Engineer: The target is a response regulatory domain-containing protein from the Rhizobium/Agrobacterium group, with this sequence: MMFSAPPLEGFVVIVQHETDVARRLEAALSHAGATVFIASRAWETVELRKKYDAQLVVFDSHDADGEANEPVVVDARLMANVGAIRYSAEVEGLPELMSFGTWIDIVRPTADVVAAAVEWRRVLGA

The starting minibinder is: DAEKYREWLEDLLARVQDRLEDVTAARKAAGPSNGSAEYRRLEQAERELEAIIRMLRRELRRIQ

Here is the predicted structure of the unmutated complex.
Amino acid sequence: MMFSAPPLEGFVVIVQHETDVARRLEAALSHAGATVFIASRAWETVELRKKYDAQLVVFDSHDADGEANEPVVVDARLMANVGAIRYSAEVEGLPELMSFGTWIDIVRPTADVVAAAVEWRRVLGA
Amino acid sequence: DAEKYREWLEDLLARVQDRLEDVTAARKAAGPSNGSAEYRRLEQAERELEAIIRMLRRELRRIQ
């Protein structure tokens, strides 16, 4: 008999979306084994990433104050070991950064975000 | 909260500027040989970092 660890066991993820979406993402990611922290603002997302040494950030196009989240992408891009998932209705950002990170349309189920997170874990070598 | 956002962007800008300096130094150390894969990779990284700096400066101006 073999039990494998949940696919995101030990993975720390910061989620930055409005409350209903954030709770659904937390439930789905936590079910897959991730430790999830929820942020509402772009600067808070990065502060939590630093505080918990998170490996992944999942975010909308704009934060709770209406500020664009592209600086969150910059923060992740500067790190060698942090992934990014844009889970949003639209992708806006610097052309130079558009190839970094994963975009998943907000209409897709949270299971697709979990699958992208598992791929990020594999790519980052965790 | 607006003050926190500004402070965060200023810190991020400083981090990007520091990274650009490191990338520029590494490109120069790799040599100016046209066609070098490492040199071209670092040139692309420089362009990326410069675009980020312009975006962060624009955002900082917007929120003043």

Analyst: All the structures and binding changes here come from computation, not from experimental observation.

Engineer: What does A51G do? The binder's A51, in helix 2, rests against target E96.

Analyst: It is expected to hurt badly, and the model can no longer place the binder reliably. Glycine removes the methyl group and makes the backbone more flexible, which probably weakens the helix. We keep the starting design.

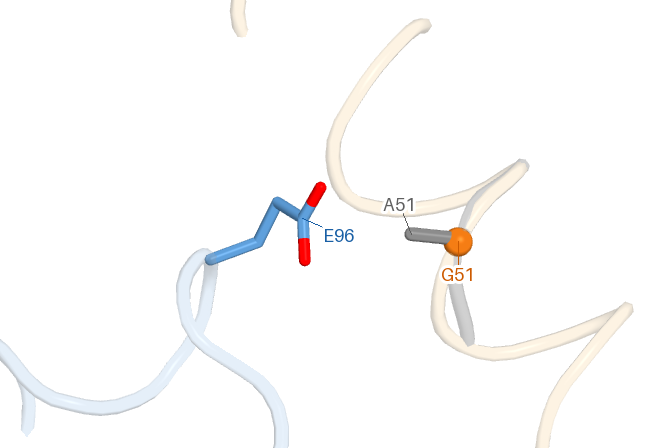
A51G near target E96, with the variant laid onto the earlier pose, the old side chain gray, the new one orange and target residues blue. Only one of the repeated predictions is pictured each time, with dashes for its possible hydrogen bonds; the description keeps to bonds found in a majority of the models.

Engineer: And S33G/I52A? The binder's S33 is in a loop with no lasting target contact, while I52 in helix 2 meets target V74, L94 and L97.

Analyst: This ranks higher and becomes the best design so far. A52 touches only target V74, and G33 makes no lasting contact. Binder V16 and R19 now reach target M79, though some contacts near the start of helix 1 go. A smaller residue at 52 may let the helices settle differently, but the loop mutation could also contribute.

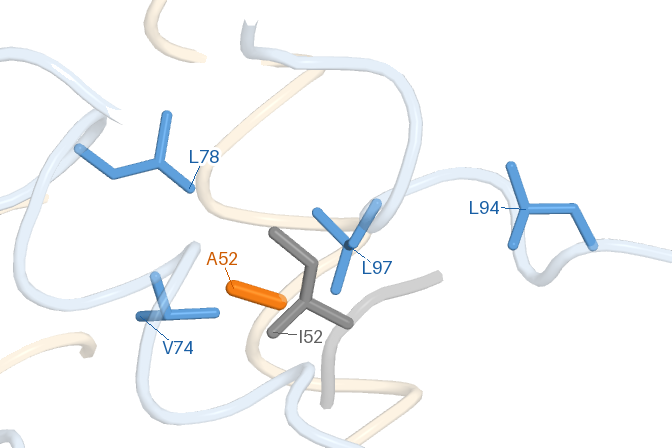
I52A with target V74, L78, L94 and L97.

Engineer: Building on that, what about L12N? The binder's L12 in helix 1 lies against target P71.

Analyst: It is a poorer predicted binder. The pose shifts, N12 meets target M79 instead, and binder W8 loses target V46. A polar amide is probably a poor substitute for leucine against the nonpolar proline ring.

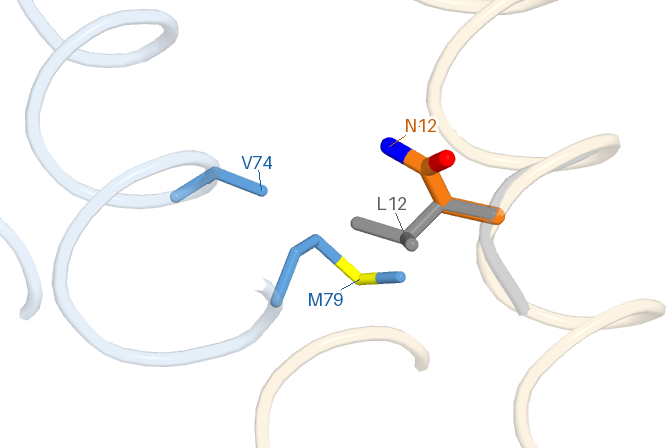
L12N with target V74 and M79, the old binder laid onto the new pose.

Engineer: How does Y5A/E43Q fare? The binder's Y5 in helix 1 touches target W43, and its E43 in helix 2 has no stable target contact.

Analyst: The pair is computed to be strongly unfavorable, and no dependable binding arrangement emerges. Losing the large ring beside the target's tryptophan is the likelier cause, though neither mutation is tested alone.

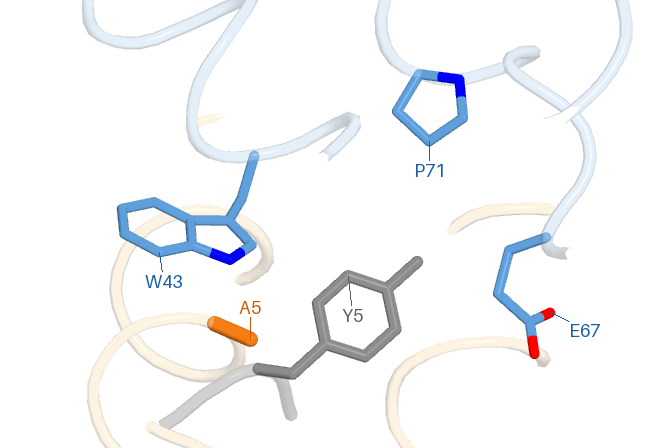
Y5A with target W43, E67 and P71.

Engineer: Take R19Q/L49I/M55L. In helix 1, binder R19 hydrogen-bonds to the backbone of target L78 and touches M79. In helix 2, L49 meets target L78, and M55 meets target E70, P71 and L97.

Analyst: That design ranks lower. Q19 and L55 keep their predecessors' contacts, but I49 only grazes target L78, which binder E48 also loses. Thinner coverage of that hydrophobic side chain could matter, but the contacts don't single out a cause.

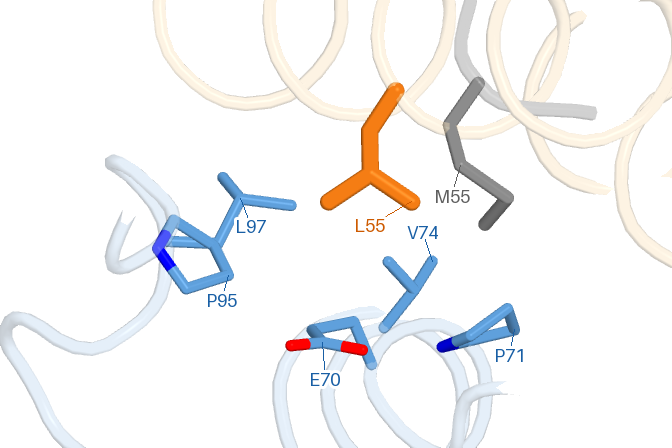
M55L with target E70, P71, V74, P95 and L97.

Engineer: What happens with L12G/R19N/E48D? Binder L12 contacts target P71, R19 holds target L78 and M79, and E48 in helix 2 lies against target L78 and F100.

Analyst: Together they are predicted to be harmful. The binder takes a different pose, with G12 just brushing target M79 and neither N19 nor D48 making a lasting contact. Shortening all three side chains probably removes too much contact surface at once.

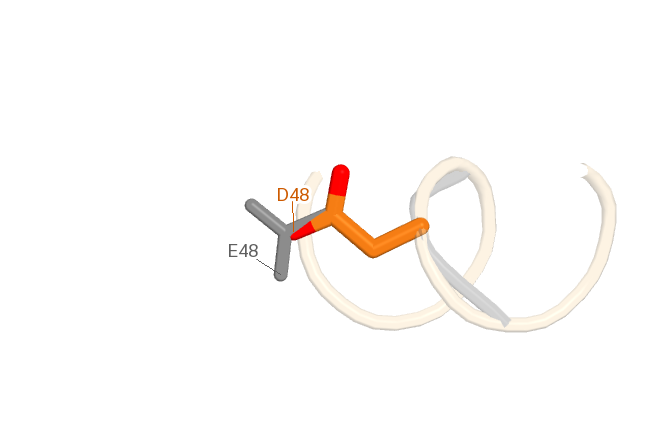
E48D, with the old binder laid onto the new pose and no target residue close enough to draw.

Engineer: What about R15E? The binder's R15 in helix 1 sits near target K50, another positive charge.

Analyst: The reversal is expected to help, and we carry it forward in the best design so far. Binder Y5, W8 and L9 regain target E67, A42 and P71, respectively. Relief of the repulsion with K50 is a plausible reason, although E15 now has its own like-charged neighbor in target D75.

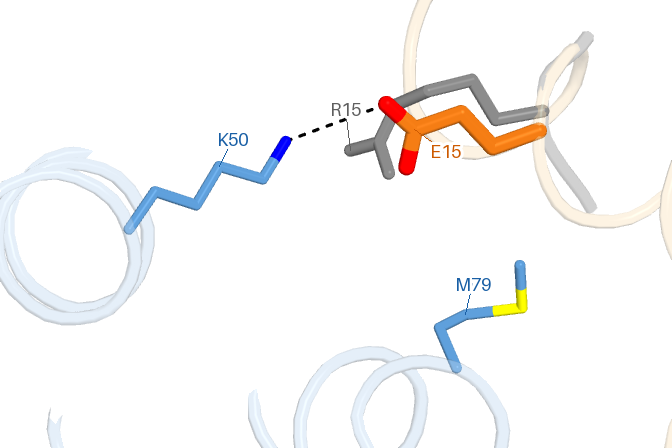
R15E with target K50 and M79.

Engineer: How about K4M/L49R/L56A? Binder K4 in helix 1 leans on target W43, while L49 and L56 in helix 2 touch target L78 and P71, respectively.

Analyst: This ranks far lower. M4 still touches target W43, and R49 keeps target L78 and adds a hydrogen bond to its backbone. However, A56 no longer reaches target P71, and the contacts just regained by binder Y5, W8 and L9 disappear. Replacing both leucines may loosen the interface and the packing between the binder's own helices.

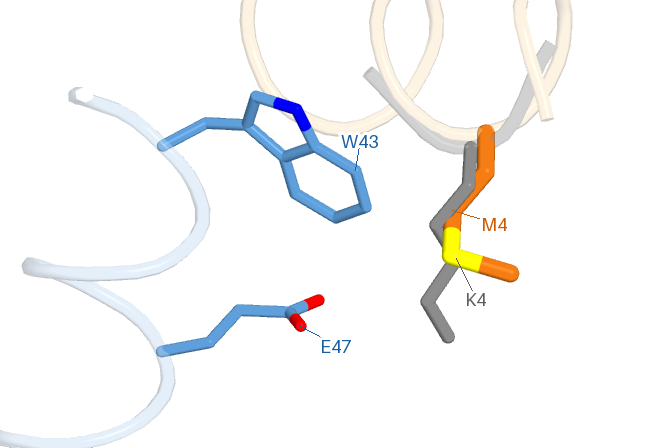
K4M with target W43 and E47, the old binder laid onto the new pose.

Engineer: And R19I alone? At this stage, binder R19 rests against target M79.

Analyst: It is a much poorer predicted binder, with no trustworthy placement on the target. Isoleucine might seem a natural partner for methionine, but it is short and branches near the backbone. This position may need reach and a polar tip, since both arginine and glutamine can hydrogen-bond to the backbone of target L78.

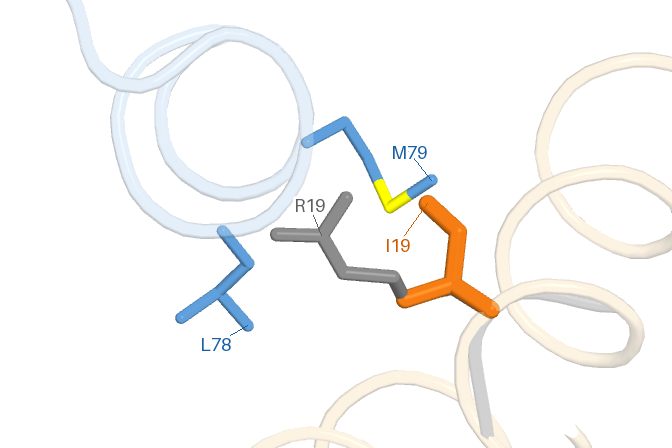
R19I with target L78 and M79, the variant laid onto the earlier pose.

Engineer: What of Y5W/W8F/A30V, all in helix 1? Binder Y5 touches target W43 and E67, W8 covers target A42, W43, V46 and P71, and A30 makes no regular contact.

Analyst: They are predicted to be harmless, with no clear gain, so the best design so far stands. W5 meets target A42, E67 and P71, F8 keeps target W43, V46 and P71, and V30 stays off the interface. The exchanged rings appear to cover much the same patch between them.

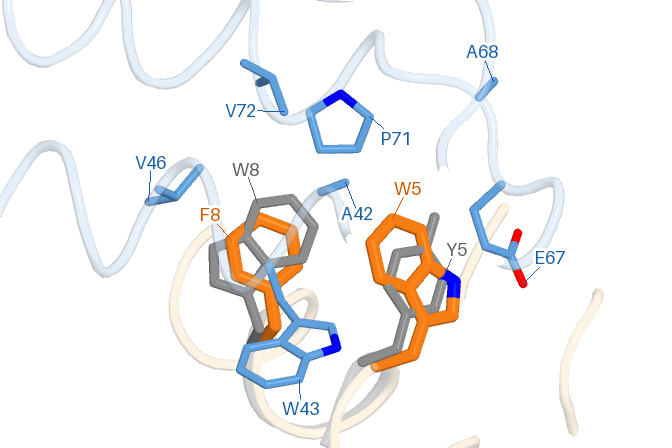
W8F and Y5W with target A42, W43, V46, E67, A68, P71 and V72.

Engineer: Consider W8L/M55I. Binder W8 covers that same patch, and M55 contacts target E70, P71, V74 and L97.

Analyst: The design ranks about level and isn't adopted. L8 keeps the target partners that tryptophan had, while I55 touches target E70, E96 and L97. This suggests that position 8 needs hydrophobic bulk more than an aromatic ring.

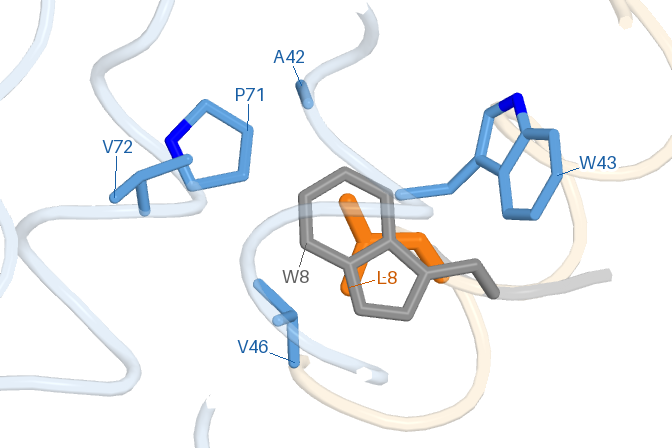
W8L with target A42, W43, V46, P71 and V72.

Engineer: What does K4G/E15A/L56I do? Binder K4 touches target W43, E15 is near target D75, and L56 meets target P71.

Analyst: The combination is computed to be unfavorable. G4 and I56 make no lasting target contact, and A15 only skims target M79. Removing the like charge near D75 apparently doesn't make up for the lost packing, and glycine may also weaken helix 1.

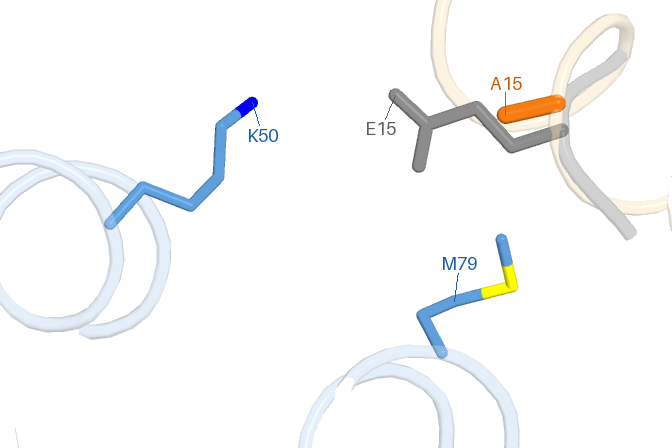
E15A with target K50 and M79.

Engineer: And Y5M/L9F/V16T? Along binder helix 1, Y5 contacts target W43 and E67, L9 contacts target P71, and V16 contacts target M79.

Analyst: These are expected to hurt severely, and the model finds no convincing way to seat the binder. Position 5 loses its ring, position 9 grows bulkier, and position 16 gains a hydroxyl beside a nonpolar partner. Any of those could be responsible.

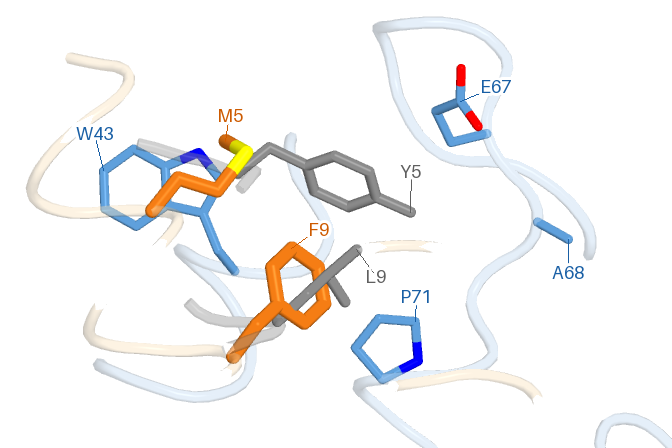
Y5M and L9F with target W43, E67, A68 and P71.

Engineer: How does L49V/A51Q compare? In helix 2, binder L49 touches target L78, and A51 now touches target L97.

Analyst: Predicted binding is essentially unchanged, so we leave both mutations out. V49 keeps target L78, and Q51 adds a hydrogen bond to the backbone of target L97. Binder E48 gains a salt bridge with target R77, but contacts lost by binder K4, W8 and L9 may offset that. Position 51 seems to accept a larger, helix-friendly residue much more readily than glycine.

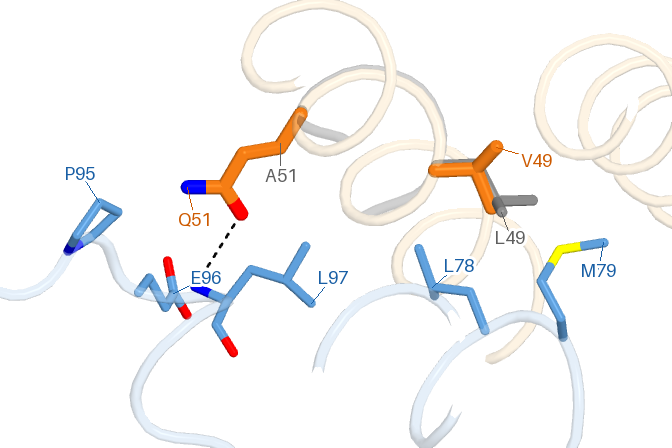
A51Q and L49V with target L78, M79, P95, E96 and L97.

Engineer: What about W8F/E48D/M55L? Binder W8 meets target A42, W43, V46 and P71, E48 meets target L78 and F100, and M55 meets target E70, P71, V74 and L97.

Analyst: This is a better predicted binder and takes over as the best design so far. F8 and D48 keep the same partners, while L55 touches target E70, P95 and L97. Slightly smaller side chains may fit more snugly, but the contacts don't clearly explain the gain. Each mutation has appeared earlier in a combination that ranked level or lower, so none can take the credit alone.

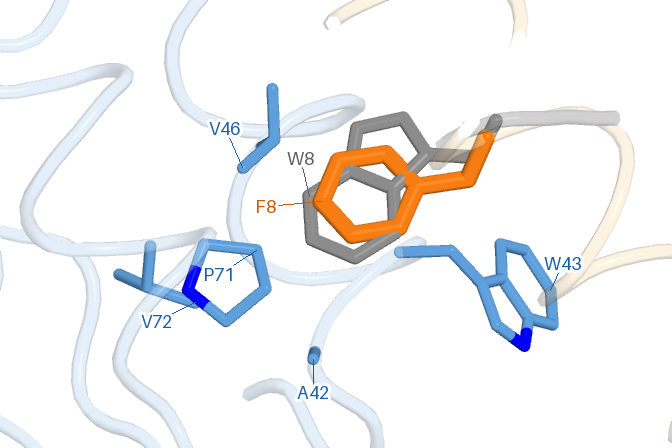
W8F with target A42, W43, V46, P71 and V72.

Engineer: From there, what does A52L do? Binder A52 rests on target V74.

Analyst: It is predicted to be very harmful. L52 keeps target V74 and adds L97, but binder V16 and R19 lose target M79, and D48 trades target L78 for a salt bridge with R77. This roughly mirrors the design containing I52A, suggesting that bulk at 52 keeps helix 1 away from M79.

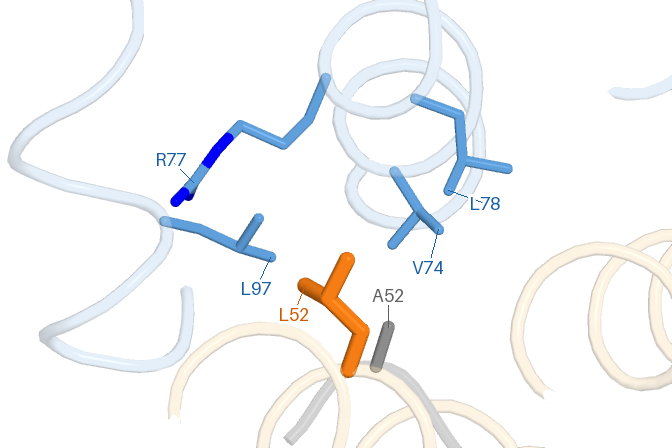
A52L with target V74, R77, L78 and L97.

Engineer: And D1F/L9M/R19I? The backbone of binder D1, at the N-terminus, hydrogen-bonds to target D65. L9 touches target P71, and R19 rests on target M79 while hydrogen-bonding to the backbones of target L78 and M79.

Analyst: The design ranks much lower, and its position on the target becomes uncertain. R19I has that effect by itself, so we learn little about the other two mutations.

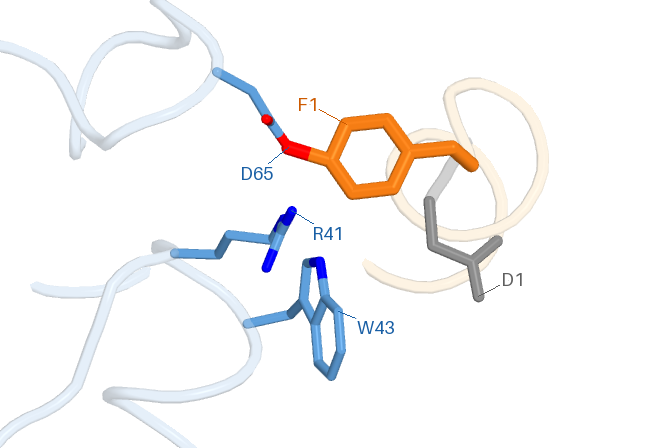
D1F with target R41, W43 and D65.

Engineer: Which design comes out best overall?

Analyst: The one carrying W8F/R15E/S33G/E48D/I52A/M55L. It is a far better predicted binder than the start, and its interface is modelled with confidence. Its sequence is: DAEKYREFLEDLLAEVQDRLEDVTAARKAAGPGNGSAEYRRLEQAERDLEAAIRLLRRELRRIQ

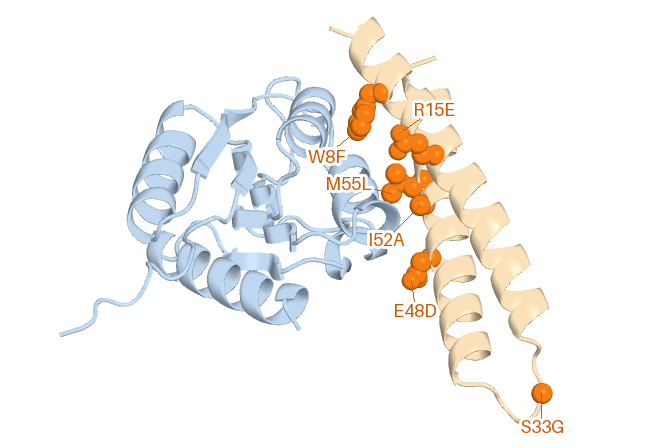
The whole final complex, with the target pale blue, the binder pale orange and the side chains that differ from the start as orange spheres.

Engineer: So what does this target want from a binder?

Analyst: The predictions favor hydrophobic coverage of the target surface from W43 and V46 through P71 and V74 to L78, M79 and L97. On binder helix 1, that means an aromatic residue at 5, phenylalanine or a similar hydrophobe at 8, leucines at 9 and 12, and valine at 16. They favor glutamate at 15, which forms a salt bridge with target K50 in the final model, and arginine at 19 to reach the backbone of target L78 and M79.

On helix 2, they favor a small alanine at 52 against target V74, with aspartate at 48 and leucines at 55 and 56 around it. The evidence for 5, 8, 9, 16, 48, 55 and 56 comes only from combined mutations, so it is less certain.

The clearest things to avoid in the binder are glycine at 51, leucine at 52, asparagine at 12, isoleucine at 19 and a positive charge at 15. An added hydrogen bond or salt bridge is not expected to help if it comes at the cost of hydrophobic fit elsewhere.